Editing a nanobody against a bacterial STAS/SEC14 domain-containing protein

The target was a bacterial STAS/SEC14 domain-containing protein: MFHFIDLNYKKNGIFLHGWVDYRTNEQIKEVLDGHFIDMYRTSGCKKMLIDNRKMTGSFSGINDWLGEYFMPKMIKMGLTANAVVLPSDIFSQLAVEDWDEKVSGFVTRNFGSLDEAVNWLKTL

The starting nanobody was: QVQLVESGGGLVQAGGSLRLSCTASGYSGIFDSMAWYRQAPGKERELVAAINRNGSANYADSVKGRFTISRDNTKNTVSLQMDSLKPEDTAVYYCNAIDIERLYRFIYIFWGQGTQVTVSS

The two are predicted to dock like this:
Amino acid sequence: MFHFIDLNYKKNGIFLHGWVDYRTNEQIKEVLDGHFIDMYRTSGCKKMLIDNRKMTGSFSGINDWLGEYFMPKMIKMGLTANAVVLPSDIFSQLAVEDWDEKVSGFVTRNFGSLDEAVNWLKTL
Amino acid sequence: QVQLVESGGGLVQAGGSLRLSCTASGYSGIFDSMAWYRQAPGKERELVAAINRNGSANYADSVKGRFTISRDNTKNTVSLQMDSLKPEDTAVYYCNAIDIERLYRFIYIFWGQGTQVTVSS
Repeated sequence: MFHFIDLNYKKNGIFLHGWVDYRTNEQIKEVLDGHFIDMYRTSGCKKMLIDNRKMTGSFSGINDWLGEYFMPKMIKMGLTANAVVLPSDIFSQLAVEDWDEKVSGFVTRNFGSLDEAVNWLKTL
Repeated sequence: QVQLVESGGGLVQAGGSLRLSCTASGYSGIFDSMAWYRQAPGKERELVAAINRNGSANYADSVKGRFTISRDNTKNTVSLQMDSLKPEDTAVYYCNAIDIERLYRFIYIFWGQGTQVTVSS
């Protein structure tokens, strides 16, 4: 079973998104291009927080779809920043990487805690 | 389809050494990070050592100076040399690899099935 967490940060314009439990590639696409994108469009948010602390699967099977279709659509709708929250051990594994790679006008950054992710998004 | 297969586990006396190896198949690039995790019965999964594509490594405090992680990007292989083994190193050791998508930074995490390491006193 998977669900979204819709966290209202209207003052900060942050759209919270999280994944739990098992998902097939088709279930992921259906959620993202259906209910998720409708909720995002009506939120007016330009920043997104992705909570992956409880995710047990991987998006590897839909990577081309995400990069070629979904993300360009989100950026056209005004998305400028993602904060991704990881399990603390995975975050520690990646701590030596430089995460500030940018596509023109879009920035993403990983965090080991929700609070740090929210605080970063507030500075943008 | 990416698969990670560990080898080199077994039973060893305290003070001994083992070398774990993990080879990725079904992947033609270079992983951004590879790592070894371990989990002993009744305990949470613990990062033991990690190594990025540039060769920079980090270690859990409990294994610093005793364990050495290395990788061979031409073979998609990560290894863990474990020296001066202690009974508390007994655990299932899991290979891990992480690929980071270049444009939007999606993170793809791959795990092996694990190899048992048992250190007898």

Every structure and binding outcome here was predicted by computer, and none was measured.

1. Alanine in place of Ser33 and proline in place of Asn52, against the starting binder as the reference: a tie in predicted binding. In CDR1, Ala33 still touched target Gln93 but lacked the hydroxyl that had hydrogen-bonded to it. In CDR2, position 52 moved from target Val96 to Leu94. The pose shifted, and a new salt bridge from binder Arg102 to target Glu101 may have offset the losses. Neither edit was kept.

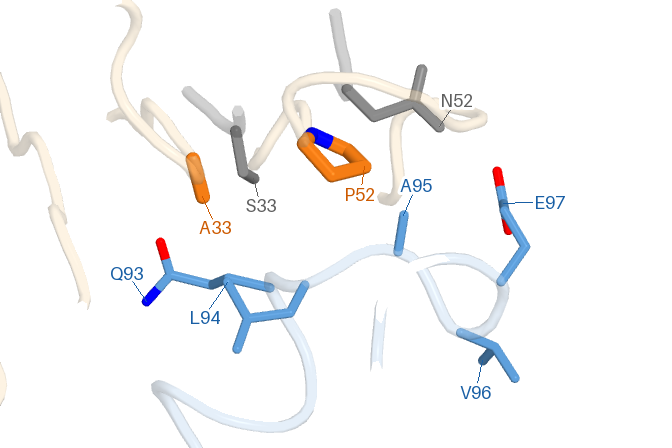
Pro52 and Ala33 by target residues Gln93 to Glu97, with old side chains gray, new ones orange and the target blue. Only one of the repeated predictions is pictured each time, with dashes for its possible hydrogen bonds; a bond that most other predictions lack is treated as absent in the text.

2. This design put arginine in place of Glu101, leucine in place of Phe106 and glutamate in place of Ile109, all in CDR3. Predicted binding was greatly diminished, and the binder could not be placed reliably. Binder Phe106 had rested on target Leu66 and Met71, and Ile109 on target Ile90. Burying a charge against that isoleucine could have been costly.

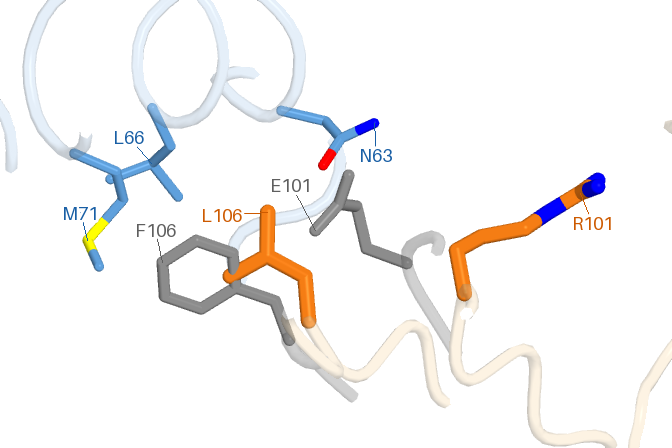
Leu106 and Arg101 overlaid on the reference pose, with target Asn63, Leu66 and Met71.

3. Glutamine in place of Ala50, serine in place of Leu103 and phenylalanine in place of Tyr104 were predicted to leave the binder holding less tightly. Gln50 still met target Gln93, but little Ser103 only grazed target Val103, where leucine had nestled. Phe104 kept most of the tyrosine's neighbours but lost target Pro72. Reduced hydrophobic contact may explain the decline.

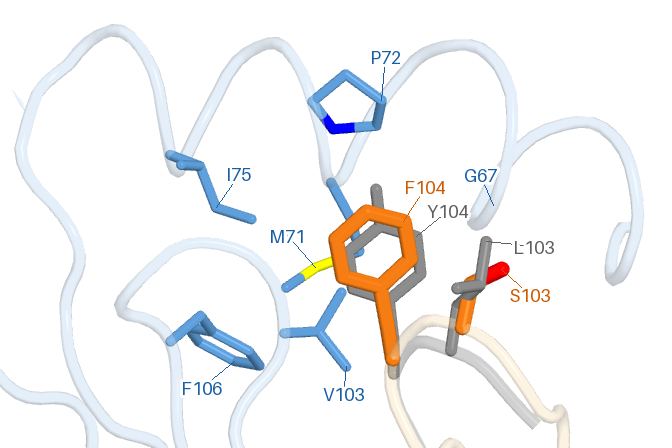
Phe104 and Ser103 with target Met71, Pro72, Ile75 and Val103.

4. Lysine in place of both Ile98 and Ile100, against the reference: the predicted advantage went to the reference. Binder Ile98 had sat against target Ile90, Gln93 and Leu94, and Ile100 against target Trp99. In a different pose, Lys98 kept target Leu94 and formed a salt bridge with target Glu97, while Lys100 touched little. The charge pair apparently did not repay the lost packing.

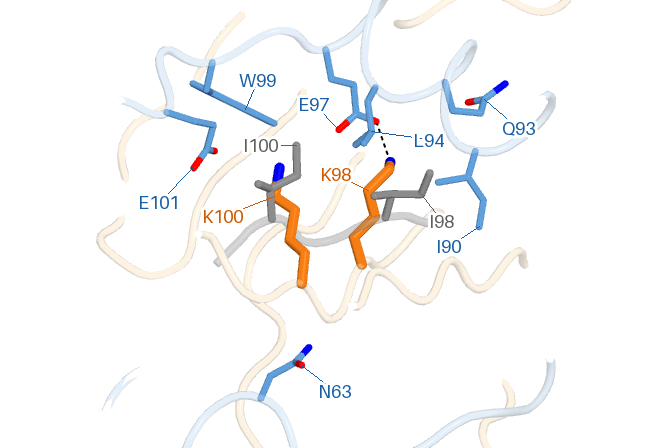
Lys98 and Lys100 with target Ile90, Leu94, Glu97 and Trp99.

5. Next came tyrosine in place of Ile98 and tryptophan in place of Tyr104. Modelled binding fell sharply, with no trustworthy pose. Binder Tyr104 had fitted among target Gly67, Met71, Pro72, Ile75 and Phe106. Both edits added bulk at well-packed positions, so crowding was a plausible cause.

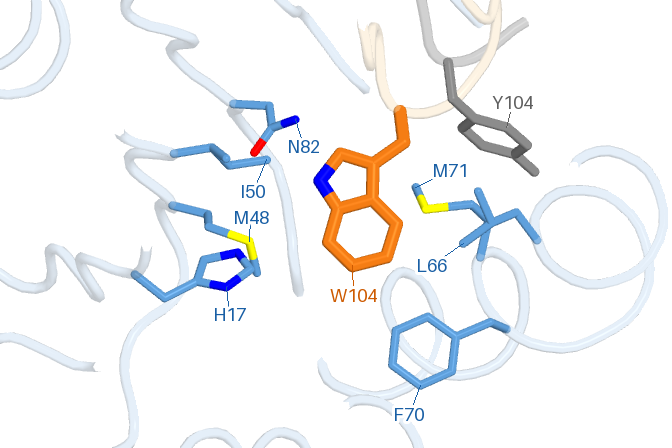
Trp104 with target Ile50, Leu66, Phe70 and Met71.

6. Lysine in place of Asn52 and isoleucine in place of Arg105 were expected to loosen binding. Lys52 kept target Val96 and also reached Glu97, without a salt bridge. The long arginine had stretched across target Trp99, Glu101 and Thr108, whereas isoleucine met only Thr108, perhaps because it was shorter and branched close to the backbone.

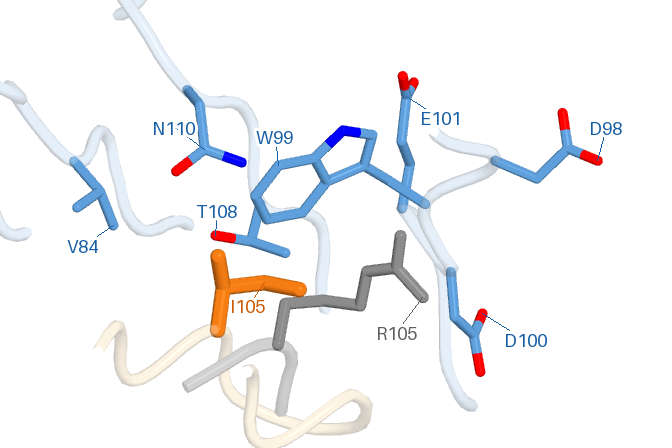
Ile105 with target Trp99, Glu101 and Thr108.

7. Glutamine in place of Ser33, phenylalanine in place of Tyr104 and histidine in place of Phe106, against the reference: a large predicted advantage to the reference. No dependable pose emerged to explain it. Polar histidine may have suited target Leu66 and Met71 poorly, and glutamine may have been too long to copy serine's hydrogen bond to target Gln93.

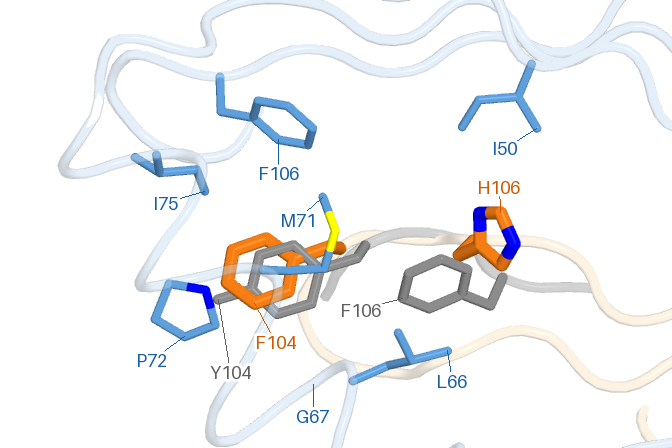
Phe104 and His106 with target Leu66, Met71, Pro72 and Ile75.

8. Here the edits were methionine in place of Asn96 and lysine in place of Ile98. Computed binding dropped steeply, and the binder's position was uncertain. Methionine lacked the amide that had hydrogen-bonded to target Gln93, while lysine brought charge to a position facing target Ile90 and Leu94. Either could have unsettled the base of CDR3.

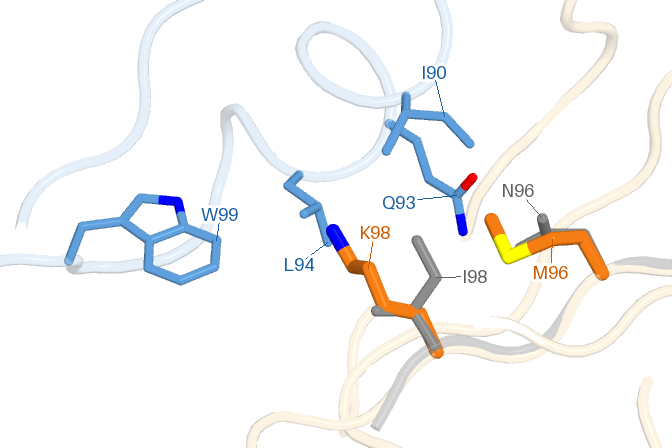
Lys98 and Met96 overlaid on the reference pose, with target Ile90, Gln93 and Leu94.

9. Proline in place of Ile98 and glutamine in place of Tyr104 were predicted to leave binding far weaker, with no reliable pose. Proline may have distorted the backbone leading into CDR3, and glutamine offered no ring for the hydrophobic patch around target Met71 and Ile75.

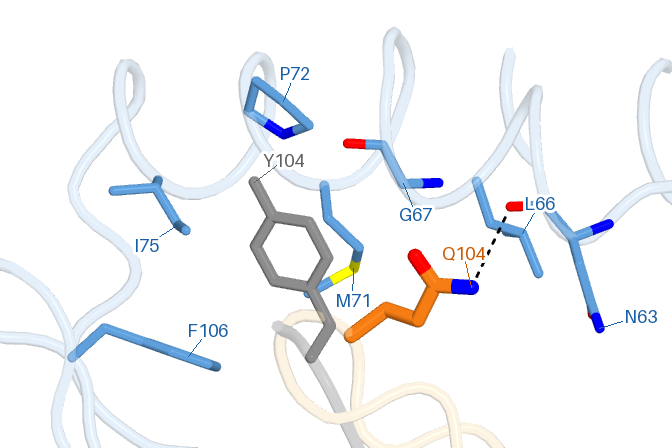
Gln104 with target Gly67, Met71, Pro72 and Ile75.

10. Valine in place of Ile100, glycine in place of Arg105 and leucine in place of Phe106, against the reference: a predicted draw. Val100 stayed on target Trp99, while Gly105 gave up the arginine's contacts. In a shifted pose, Leu106 settled among target Trp19, Phe59, Ile62 and Leu66, and binder Arg45 lost its salt bridge to target Asp89. Gains and losses seemed to cancel, and the reference stood.

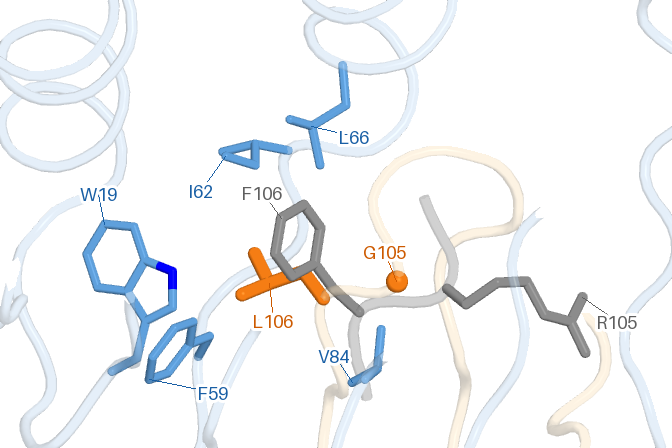
Leu106 and Gly105 with target Trp19, Phe59, Leu66 and Val84, the old binder overlaid on the new pose.

11. This design carried tyrosine in place of Leu103 and isoleucine in place of Tyr104. Predicted binding was essentially unaffected, and neither edit was kept. The pose shifted so that Tyr103 lay on target Leu66, Gly67 and Met71, with a backbone hydrogen bond to target Asn82, while Ile104 reached target Leu32, Ile50 and Leu66. The new tyrosine may have taken over part of the old one's job.

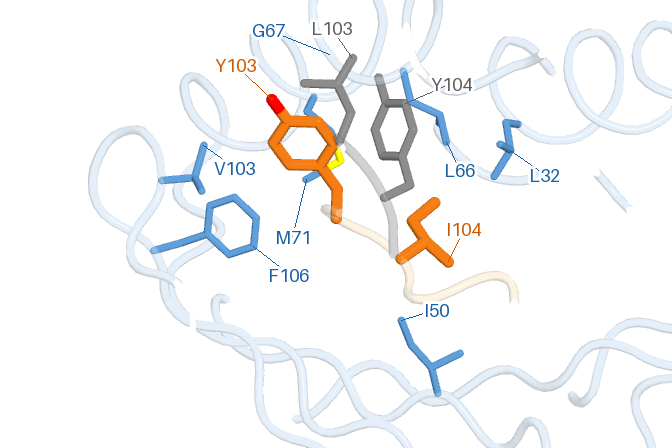
Ile104 and Tyr103 with target Leu32, Ile50, Leu66 and Met71, the old binder overlaid on the new pose.

12. Tyrosine in place of Ser33 and phenylalanine in place of Tyr104 were expected to weaken the binder's hold. Phe104 kept all of Tyr104's partners, which cast suspicion on position 33. There the large ring met target Leu94 and Glu97, and target Gln93 lost its hydrogen bonds from binder positions 33 and 96.

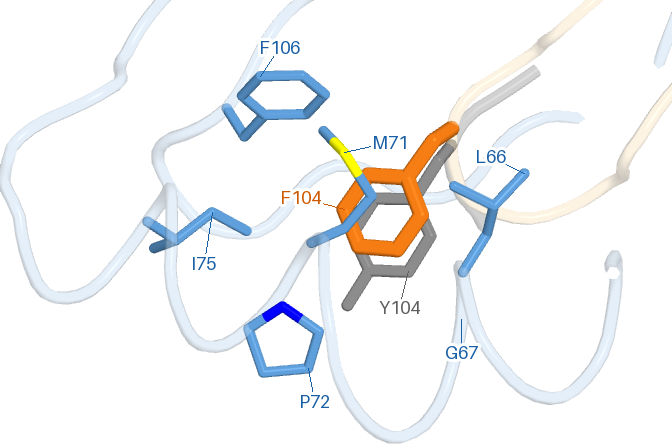
Phe104 with target Gly67, Met71, Pro72, Ile75 and Phe106.

13. Valine in place of Ile100 and leucine in place of Phe106, against the reference: the predicted advantage went to the new design, which became the reference. Val100 left target Trp99 and just brushed Leu94, while Leu106 kept target Leu66 and exchanged Met71 for Asn63. These contacts did not clearly explain the gain. Design 10 differed only by its Gly105 and had tied, suggesting that a side chain at 105 mattered.

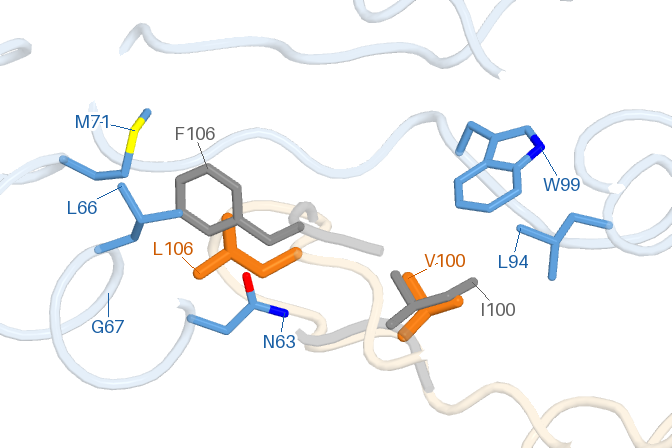
Leu106 and Val100 with target Asn63, Leu66, Leu94 and Trp99.

14. Next were arginine in place of Glu101 and leucine in place of Arg105. Predicted binding was enhanced, and both were carried forward. Binder Glu101 had lacked a steady partner, whereas the oppositely charged arginine formed a salt bridge with target Asp64. Leu105 kept target Trp99 and Thr108 and added target Asp100 and Glu101. With Arg101 and Leu106 both accommodated here, Glu109 became the likeliest culprit in design 2.

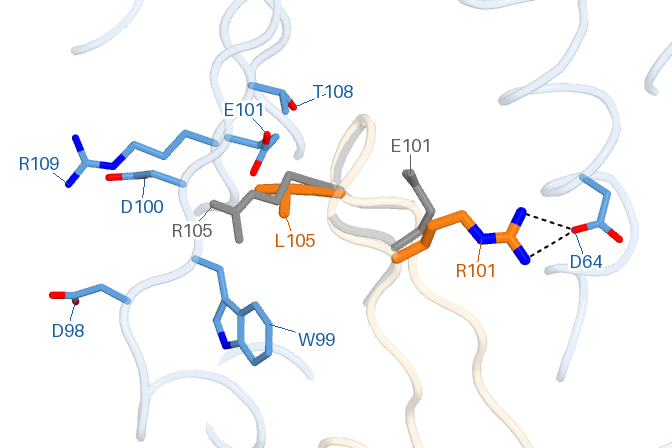
Leu105 and Arg101 with target Asp64, Trp99, Glu101 and Thr108.

15. Glycine in place of Asn54 and arginine in place of both Asp99 and Leu103 were predicted to tighten binding, and all three entered the reference. Leu103 had been only skimming target Val103, but Arg103 lay against target Trp99 and formed a salt bridge with target Glu101. Binder Arg101 gained another with target Glu68. Neither Gly54 nor Arg99 made lasting contact, though extra positive charge may have suited this acidic surface.

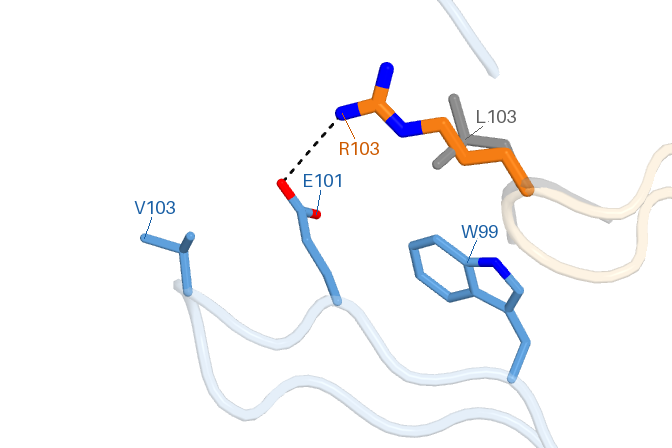
Arg103 with target Trp99, Glu101 and Val103.

16. Phenylalanine in place of Arg102 and isoleucine in place of Tyr108, against the reference: the prediction strongly favored the reference. Phe102 lost the arginine's contact with target Trp99, and Ile108 touched target Ser60 and Asn63 but could not replace tyrosine's hydrogen bond to target Asp64. Binder Arg103's salt bridge also vanished, as did backbone hydrogen bonds from binder Ile107 and Ile109, suggesting a wider loosening of CDR3.

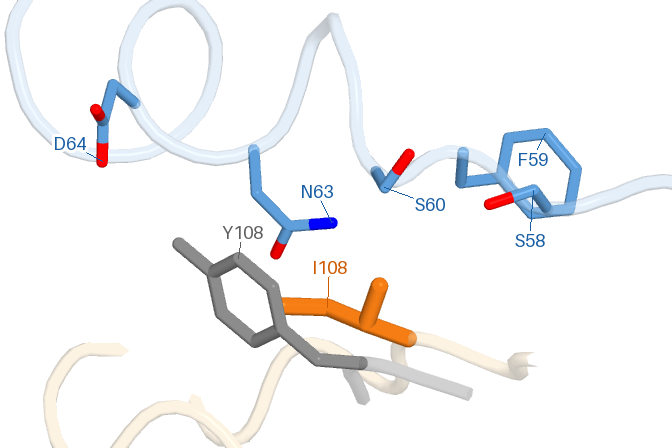
Ile108 with target Ser60, Asn63 and Asp64.

The best overall was design 15, predicted to bind far better than the start and modelled with a confident interface. It carried Gly54, Arg99, Val100, Arg101, Arg103, Leu105 and Leu106: QVQLVESGGGLVQAGGSLRLSCTASGYSGIFDSMAWYRQAPGKERELVAAINRGGSANYADSVKGRFTISRDNTKNTVSLQMDSLKPEDTAVYYCNAIRVRRRYLLIYIFWGQGTQVTVSS

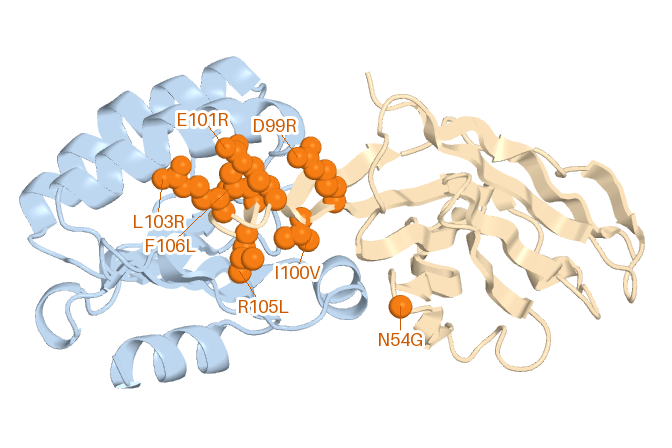
The final complex, with the target pale blue, the binder pale orange and side chains that differ from the start as orange spheres.

The predictions favored a binder whose CDR3 carried most of the interface and kept a hydrophobic core. Ile98 and Ile109 covered target Ile90, Tyr104 filled the patch around target Met71, and leucines at 105 and 106 met target Trp99 and Leu66, respectively. Around that core, the preferred designs had arginines at 101 and 103 to pair with target Asp64, Glu68 and Glu101, and a tyrosine at 108 to hydrogen-bond to target Asp64. Outside CDR3, they kept small Ser33 and Ala50 beside target Gln93, with framework Tyr37 hydrogen-bonding to target Asp89 and Gln93.

The predictions disfavored designs that replaced Ile98, enlarged Ser33, put polar side chains at hydrophobic positions 106 or 109, or gave up Arg102 and Tyr108 together. Because edits came in groups, most of these preferences remained inferences about any single position.